The target is profilin from *Aspergillus terreus*, possibly a single domain of it; profilins are small proteins best known for binding actin. The binder is a nanobody of 125 residues. Residues in both chains are numbered straight along the sequence shown, not by an antibody numbering scheme.

Target, profilin: MGAHSAVWQAAIASHDLSGVEASSAGFTLSPQELSGIAAVYQDPTSGFTNGLTIGGEKFVAIKADDRSIYGKKGKEGIVVVKAKSCVMIAHHGESVQTTNAATVVENLVDYINKYS

Starting design, nanobody: QVQLVESGGGSVQAGGSLRLSCAASGNISSIQSMGWFRQGPGKEREGVASINRGDGNTYYTDSVKGRFTISQDNAKNTIYLQMNSLKPEDTAMYFCAGPDNPFGLILYRGLYPYWGRGTQVTVSS

A model of the two together, with the target as the first chain:
């Protein structure tokens, strides 16, 4: 079960990925999924090789560095960006390009960093 | 540029009602959702309610469910917050907010770049 039918969903997790502080209705991230994100930040090759599960769906990383993880499942994607105070996890449906989703989320994280 | 202007605040006894309005103006084509946040004395700003302007979907924080109703008049680019059965803990400065992003039903203040100046609501016991 996943949130693949929605055009956009997101969650705000604590910076240490210990929990979710806010989220779109129906977009549920388990502690195991948060730990999976943390593992990709620690070792990006795991994201490229093993992927990560977000909202019950598996995505393969197409970019992963110390700030940002982009992943794909067909035409759907995820964008995870680490802010100073939190981690933003976004999912986009098939009608959105991952590069456009990434721009939106990166700009929001810049805003959060500026005023948080 | 987006401008948000709140109105309708005031003082009321517990159990009473107030209706807040927020009019949006300027380059509002990118504003897909709008919402209400509040900040009580010595507290952090918290989300109250939000509405998607296109489909009318709403979200409420648990403490106001059943008492507050968010609504909109898109012809006037205005949202409303009907506040019934008011309690002293509802006392706060109420802010209208709008995101320029698709995540406007998430009641997290960091996602909202546009804010009004606020309108004070005071509920006496």
């Amino acid at each position: 079960m996943g949130a693949h039918s929605a055009v956009w969903q997101a969650a705000i997790a604590s910076h240490d990925l210990s929990g979710v502080e806010a989220s779109s209705a129906g977009f549920t991230l388990s502690p195991q999924e948060l730990s999976g994100i943390a593992a990709v930040y620690q070792d990006p090759t795991s994201g490229f090789t093993n992927g990560l599960t977000i909202g019950g769906e598996k995505f393969v990383a197409i970019k992963a560095d110390d700030r940002s993880i982009y992943g794909k499942k067909g035409k759907e994607g995820i964008v995870v960006v680490k802010a100073k105070s939190c981690v933003m996890i976004a999912h986009h449906g098939e009608s959105v390009q991952t590069t456009n989703a990434a721009t939106v989320v990166e700009n929001l994280v810049d805003y959060i960093n500026k005023y948080s | 540029q987006v401008q948000l202007v709140e109105s309708g605040g005031g003082s009321v006894q517990a159990g009473g009602s107030l209706r807040l309005s927020c009019a949006a103006s300027g380059n509002i084509s990118s504003i897909q959702s709008m919402g209400w946040f509040r900040q009580g004395p010595g507290k952090e700003r918290e989300g109250v309610a939000s509405i998607n302007r296109g489909d009318g979907n709403t979200y409420y924080t648990d403490s106001v469910k059943g008492r507050f109703t968010i609504s909109q008049d898109n012809a006037k680019n205005t949202i409303y917050l009907q506040m019934n059965s008011l309690k002293p803990e509802d006392t706060a400065m109420y802010f209208c907010a709008g995101p320029d992003n698709p995540f406007g039903l998430i009641l997290y203040r960091g996602l909202y770049p546009y804010w009004g100046r606020g309108t004070q609501v005071t509920v006496s016991s």

Every structure and every binding outcome below was computed, not measured, so whether any of these designs really binds is unknown.

In the starting model, the nanobody met profilin through CDR3, its long third loop. Phe103 sat at the center, packed on the target's Trp8, Ala10, Met88 and Leu108. Beside it, Pro102 covered Trp8 and Val104, and Asn101 also rested on Leu108. Further along the loop, Ile106 lay on Ala10, Ala22, Ser23 and Ser24, while Tyr108 covered Ile12 and Ala22. At the far end, Leu111 packed on Met88 and Leu108, Tyr112 made a hydrogen bond through its backbone to the target's Tyr111, and Pro113 packed on that same tyrosine. The surface underneath is mostly greasy, built from strands (Trp8, Ala10, Ile12, Ala22, Met88) and helices (Val104, Leu108, Tyr111).

Each step below tried its edits on the best design so far, called the reference. The starting design was the first reference.

## Step 1: G104A/L105F

Flagging G104A/L105F: probably much looser than the reference, by the model's estimate. The reference stayed as it was. Both residues sit in CDR3 just after Phe103, and neither had a steady contact with the target. With the edits in place, the model gave no placement firm enough to read contacts from. One possible reason is that both edits add bulk beside the central phenylalanine, but the pair cannot show which edit mattered.

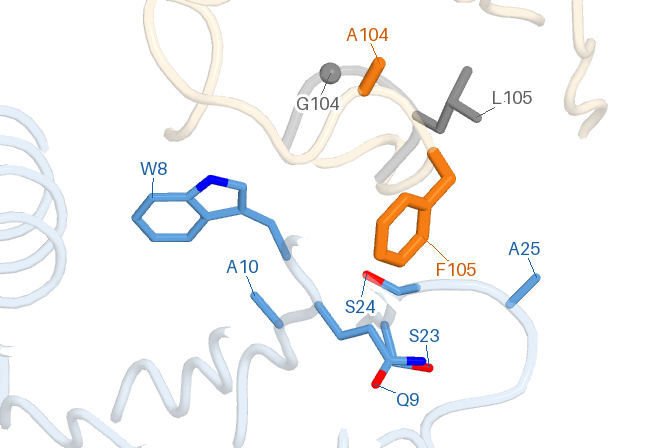
Close-up of G104A/L105F near target residues Trp8, Gln9, Ala10 and Ser24, with the old side chains gray, the new ones orange and the target's residues blue. Dashes in these pictures mark polar contacts in a single prediction; the text follows the consensus of the predictions, so the two can differ.

## Step 2: G110Y/L111F

For G110Y/L111F, the model expected binding to fall sharply, and the reference was kept. In the reference, Gly110 only grazed the target's Tyr111 and Ile112, while its neighbor Leu111 packed on Met88 and Leu108. The edited loop had no reliable placement, so its new contacts are unknown. Both edits put a large aromatic ring where something smaller had been, and the likely inference is that this stretch had little room for them.

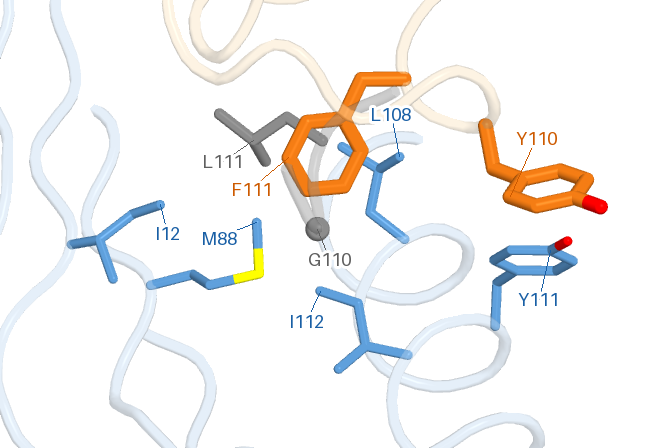
Close-up of G110Y/L111F near target residues Met88, Leu108, Tyr111 and Ile112.

## Step 3: L111V/Y112F

Introduce L111V/Y112F and what you got was a large predicted decline in binding; the reference did not change. Leu111 had been covering Met88 and Leu108, and Tyr112 had been bonded to the target's Tyr111 through its backbone. Again the model could not place the variant with confidence. Valine is greasy like leucine but shorter, so it may have filled the space over Met88 and Leu108 less well. Phenylalanine differs from tyrosine only by a lost hydroxyl, which was not part of the backbone bond.

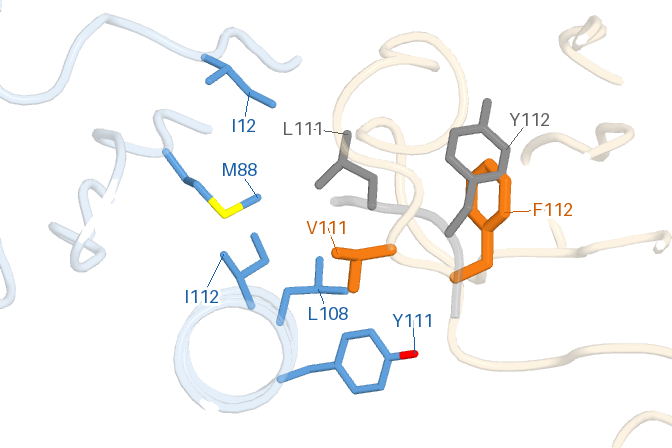
Close-up of L111V/Y112F near target residues Met88, Leu108 and Tyr111.

## Step 4: P102I/P113V

Against the reference, the P102I/P113V variant was predicted to lose on affinity by a wide margin, so it was set aside. These two prolines sit near opposite ends of the contacting stretch of CDR3: Pro102 on Trp8 and Val104, Pro113 on Tyr111. No dependable placement came out for the variant. Both replacements are greasy, so polarity is not the issue; a plausible reading is that the loop lost the stiffness proline gives a backbone.

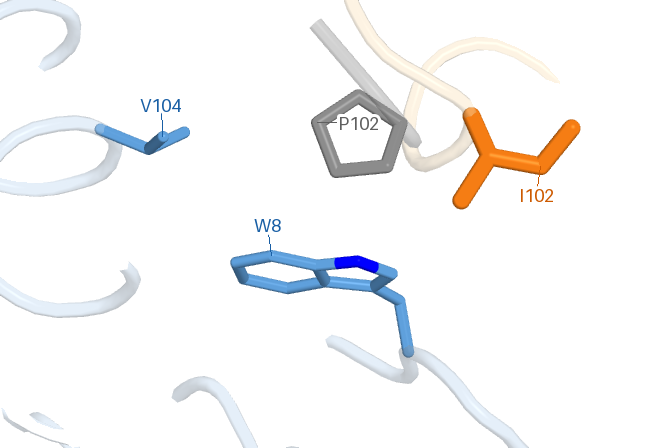
Close-up of P102I near target residues Trp8 and Val104.

## Step 5: R53T/P99A

Per the model, binding after R53T/P99A, relative to the reference, moved clearly upward. This variant became the new reference. Arg53 is in CDR2 and Pro99 lies near the start of CDR3; neither had a steady contact with the target, and neither did the threonine or alanine that replaced them. The one reported gain was elsewhere, where Phe103 now also packed on Val105. That small addition hardly accounts for the result, and the two edits were never separated.

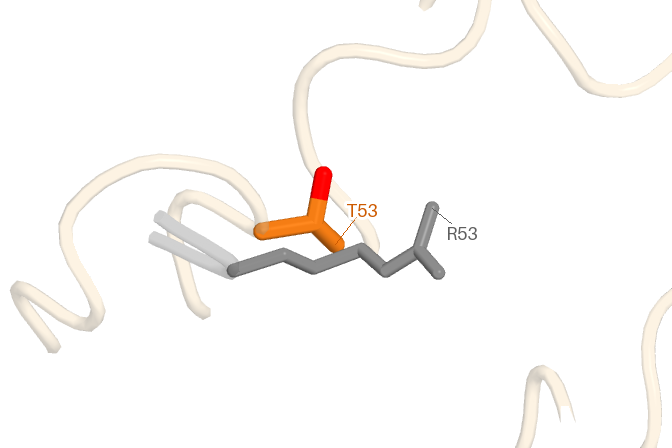
Close-up of R53T in CDR2, where no target residue is close enough to be drawn.

## Step 6: F103L/Y108R

Carrying F103L/Y108R, the binder was predicted to bind far worse than the reference, which was retained. By now Phe103 packed on Trp8, Gln9, Ala10, Met88, Ala90, Val105 and Leu108, more of the target than any other binder residue touched. Tyr108 packed on Ile12. The variant had no trustworthy placement. Leucine keeps the greasy character but loses the flat aromatic ring, and arginine brings a positive charge to a greasy neighbor; either change could have hurt.

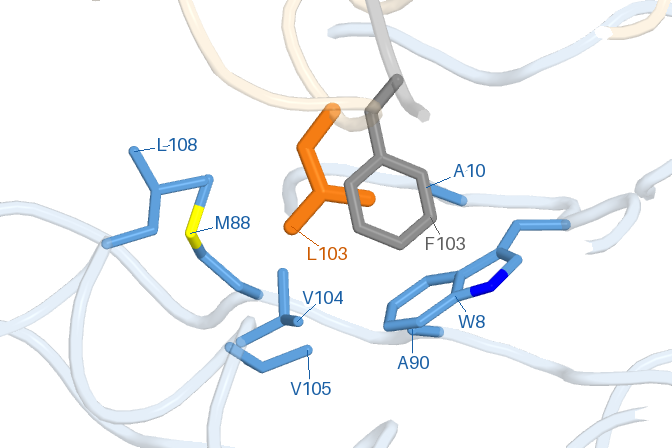
Close-up of F103L near target residues Trp8, Ala10, Met88, Val105 and Leu108.

## Step 7: N52R/N57S

Flagging N52R/N57S: probably tighter than the reference, by a clear step. The variant was carried forward as the new reference. Both positions are in CDR2, and neither asparagine had a steady contact with profilin. The arginine and serine had none either. The contacts therefore do not explain the predicted gain, and nothing here tells us which edit was responsible.

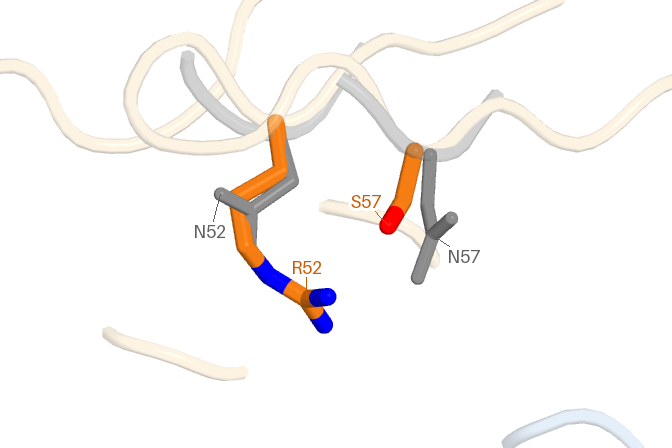
Close-up of N52R/N57S in CDR2, where no target residue is close enough to be drawn.

## Step 8: G104A/L105F

For G104A/L105F, tried again on the updated reference, the model expected binding to fall a long way, and the reference held its place. This time the contacts could be read. Ala104 still touched nothing steadily, while Phe105 packed on Ser24. In exchange, Phe103 lost Gln9 and Tyr108 lost Ala22. A ring resting on a small polar serine probably gave little back for contacts lost elsewhere in the loop.

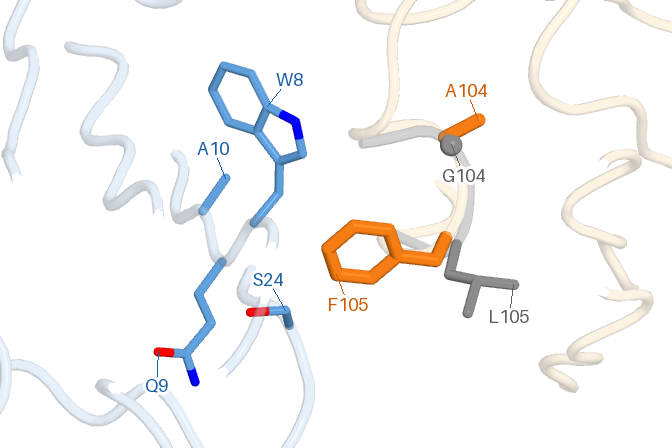
Close-up of G104A/L105F near target residues Trp8, Gln9, Ala10 and Ser24.

## Step 9: P102A/F103L

Introduce P102A/F103L and what you got was another large predicted decline in binding, with no change of reference. Pro102 had covered Trp8 and Val104, and Phe103 held its broad central patch. No confident placement emerged for the edited loop. Both replacements are greasy but smaller or less flat than the originals, so lost coverage of the surface is a reasonable inference, though not one that the model displayed directly.

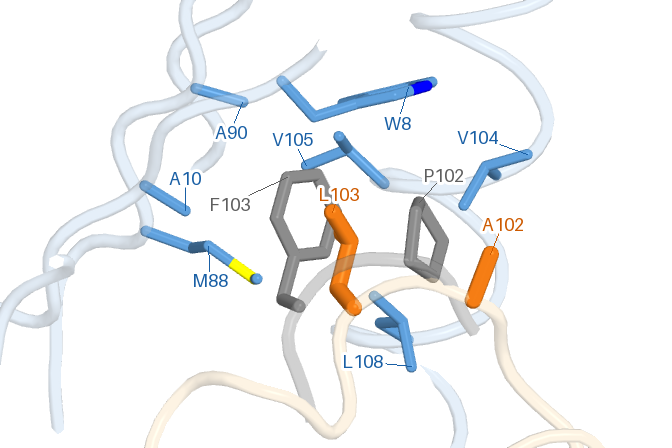
Close-up of P102A/F103L near target residues Trp8, Ala10, Met88, Val104 and Leu108.

## Step 10: A99R/G110K

Against the reference, the A99R/G110K variant was predicted to lose on affinity, and heavily; it was not kept. Arg99 touched nothing steadily, like the alanine before it. Lys110 went from glycine's light brush with Tyr111 and Ile112 to a hydrogen bond with Ser85 and packing on Ile112. Tyr108 also gained a hydrogen bond and packing on Glu21, and Leu111 reached Ile12. However, Asn101 lost Leu108, and Phe103 lost Gln9 and Val105. The new polar contacts apparently did not make up for the weakened center.

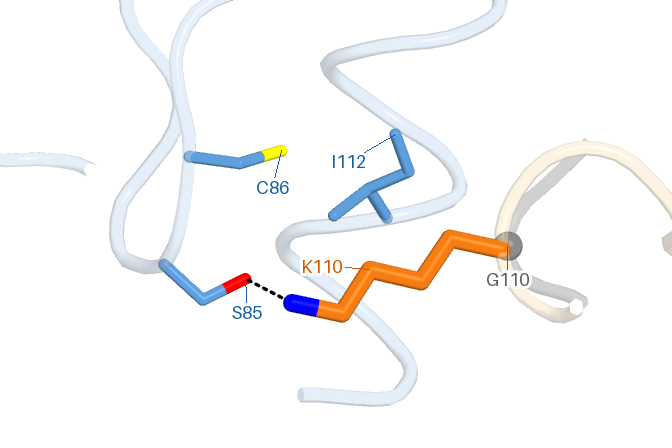
Close-up of G110K near target residues Ser85, Cys86 and Ile112.

## Step 11: L105F/L107I

Per the model, binding after L105F/L107I, relative to the reference, moved steeply downward, and the reference remained. Phe105 gained packing on Trp8, Gln9 and Ser24, while Ile107, like Leu107 before it, had no steady contact. The only listed loss was Phe103's contact with Gln9. Counted this way, the variant gained more than it gave up, so the contacts do not explain the outcome.

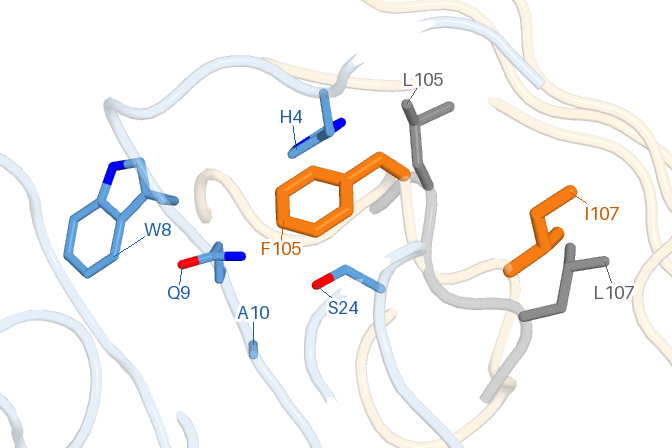
Close-up of L105F/L107I near target residues Trp8, Gln9, Ala10 and Ser24.

## Step 12: P102K/L105F

Carrying P102K/L105F, the binder was predicted to bind much worse than the reference, so the edits were dropped. Lys102 kept only a light touch on Trp8, where Pro102 had packed on both Trp8 and Val104. Phe105 again found Ser24. Phe103 picked up Val104 but lost Gln9, Ala90 and Val105, and Leu111 gained Ile112. A charged lysine is a poor match for a greasy patch, which may be part of the reason.

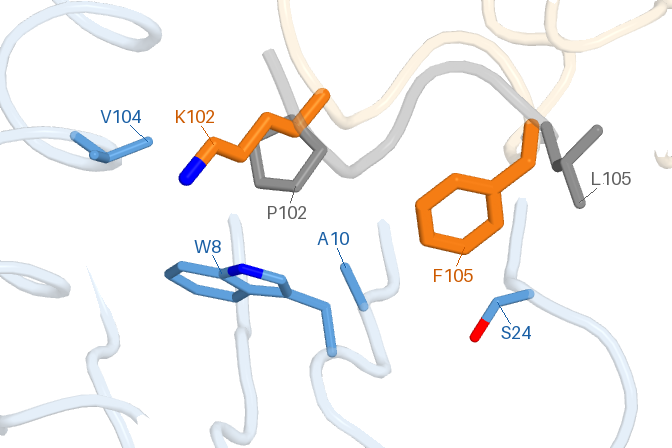
Close-up of P102K/L105F near target residues Trp8, Ala10, Ser24 and Val104.

## Step 13: L111A/P113I

Flagging L111A/P113I: probably far looser than the reference, which stayed in place. Ala111 merely grazed Leu108 and no longer packed on Met88, whereas Ile113 kept the contact with Tyr111. The whole binder also shifted. Arg52 now made a side-chain hydrogen bond to the backbone of Trp8, and Phe103 reached Ile12 and Ile89 but left Trp8 and Gln9; Pro102 lost Val104. Alanine's small side chain probably left the leucine's space partly empty.

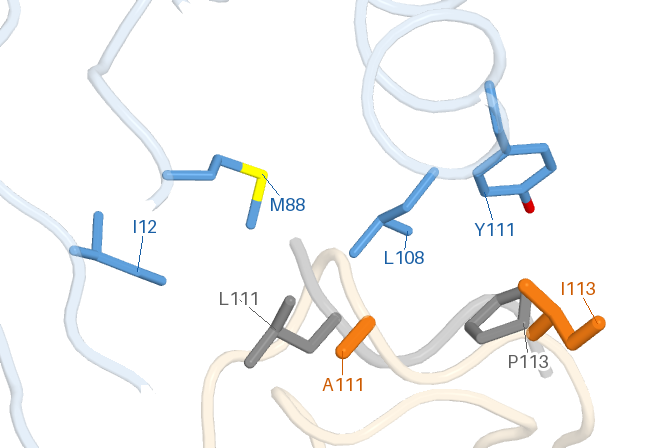
Close-up of L111A/P113I near target residues Ile12, Met88, Leu108 and Tyr111.

## Step 14: Y108N/Y112F

For Y108N/Y112F, the model expected binding to fall by a large amount, and the reference was unchanged. Asn108 still packed on Ile12 but lost Ala22. Phe112 made a backbone hydrogen bond to the target's Tyr111, which Tyr112 had only brushed in the reference. Leu111 gained Ile12, and Phe103 lost Gln9. Asparagine is smaller and more polar than tyrosine, so it probably covered this greasy spot less well.

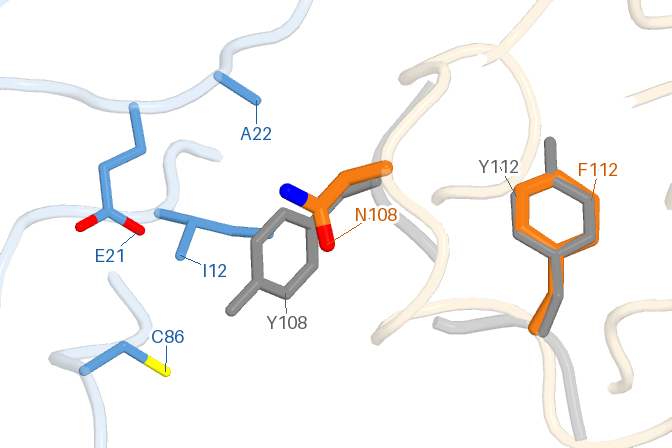
Close-up of Y108N/Y112F near target residues Ile12, Glu21, Ala22 and Cys86.

## Step 15: Y59F/Y112S

Introduce Y59F/Y112S and what you got was a steep predicted decline in binding, so the reference stood. Tyr59, in CDR2, had no steady contact, and Tyr112 only skimmed the target's Tyr111. The variant could not be placed reliably. Such slight starting contacts do not explain so large a predicted loss, and the pair leaves open which edit caused it.

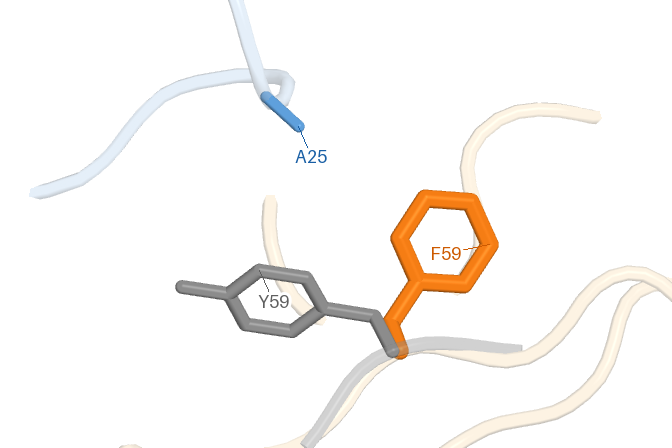
Close-up of Y59F near target residue Ala25.

## The final design

The best design overall was the reference set at step 7: the starting nanobody with R53T, P99A, N52R and N57S. It was predicted to bind far better than the start, and its modelled interface is held with moderate confidence. CDR3 still carries the contacts. Phe103 covers a wider patch than it did at the start, and Arg109, never edited, now packs on and hydrogen-bonds to the target's Tyr115.

Final design, nanobody: QVQLVESGGGSVQAGGSLRLSCAASGNISSIQSMGWFRQGPGKEREGVASIRTGDGSTYYTDSVKGRFTISQDNAKNTIYLQMNSLKPEDTAMYFCAGADNPFGLILYRGLYPYWGRGTQVTVSS

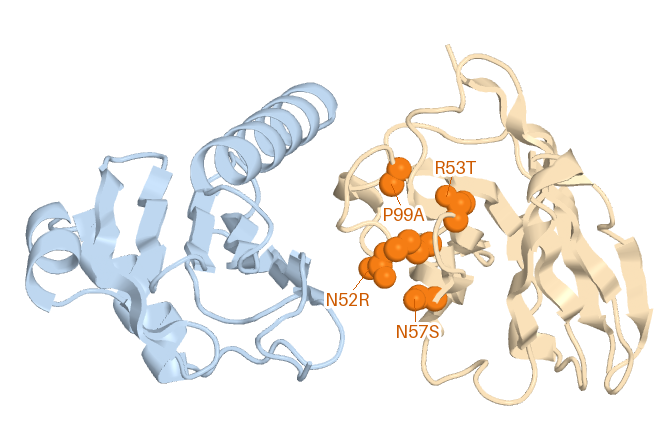
The whole final complex, with the target pale blue, the binder pale orange and the side chains that differ from the start shown as orange spheres.

## What this target wants from a binder

The predictions favor a greasy, well-filled CDR3 lying across profilin's strands and helices. Position 103 is the center, and they favor an aromatic phenylalanine there; leucine was in two losing pairs. Position 102 favors proline over Trp8 and Val104, since isoleucine, alanine and lysine all appeared in losing variants. Position 111 favors leucine on Met88 and Leu108: the larger phenylalanine and the smaller valine and alanine all came with large predicted losses. Position 108 favors tyrosine over Ile12 and Ala22, rather than arginine or asparagine.

At 113, proline on Tyr111 is the safer choice, although isoleucine kept that contact. Tyr112 and Gly110 also look best left alone, as does Leu105, where phenylalanine lost with every partner tried. New contacts alone were a poor guide: several losing variants gained some.

Every step changed two residues, so these lessons about single positions remain tentative. The predicted gains came from pairs of edits at positions without steady contacts, 52, 53 and 57 in CDR2 and 99 in CDR3, for reasons the contacts do not show. The predictions therefore favor keeping the CDR3 contact residues and exploring around them, while avoiding charge or lost bulk at the greasy center.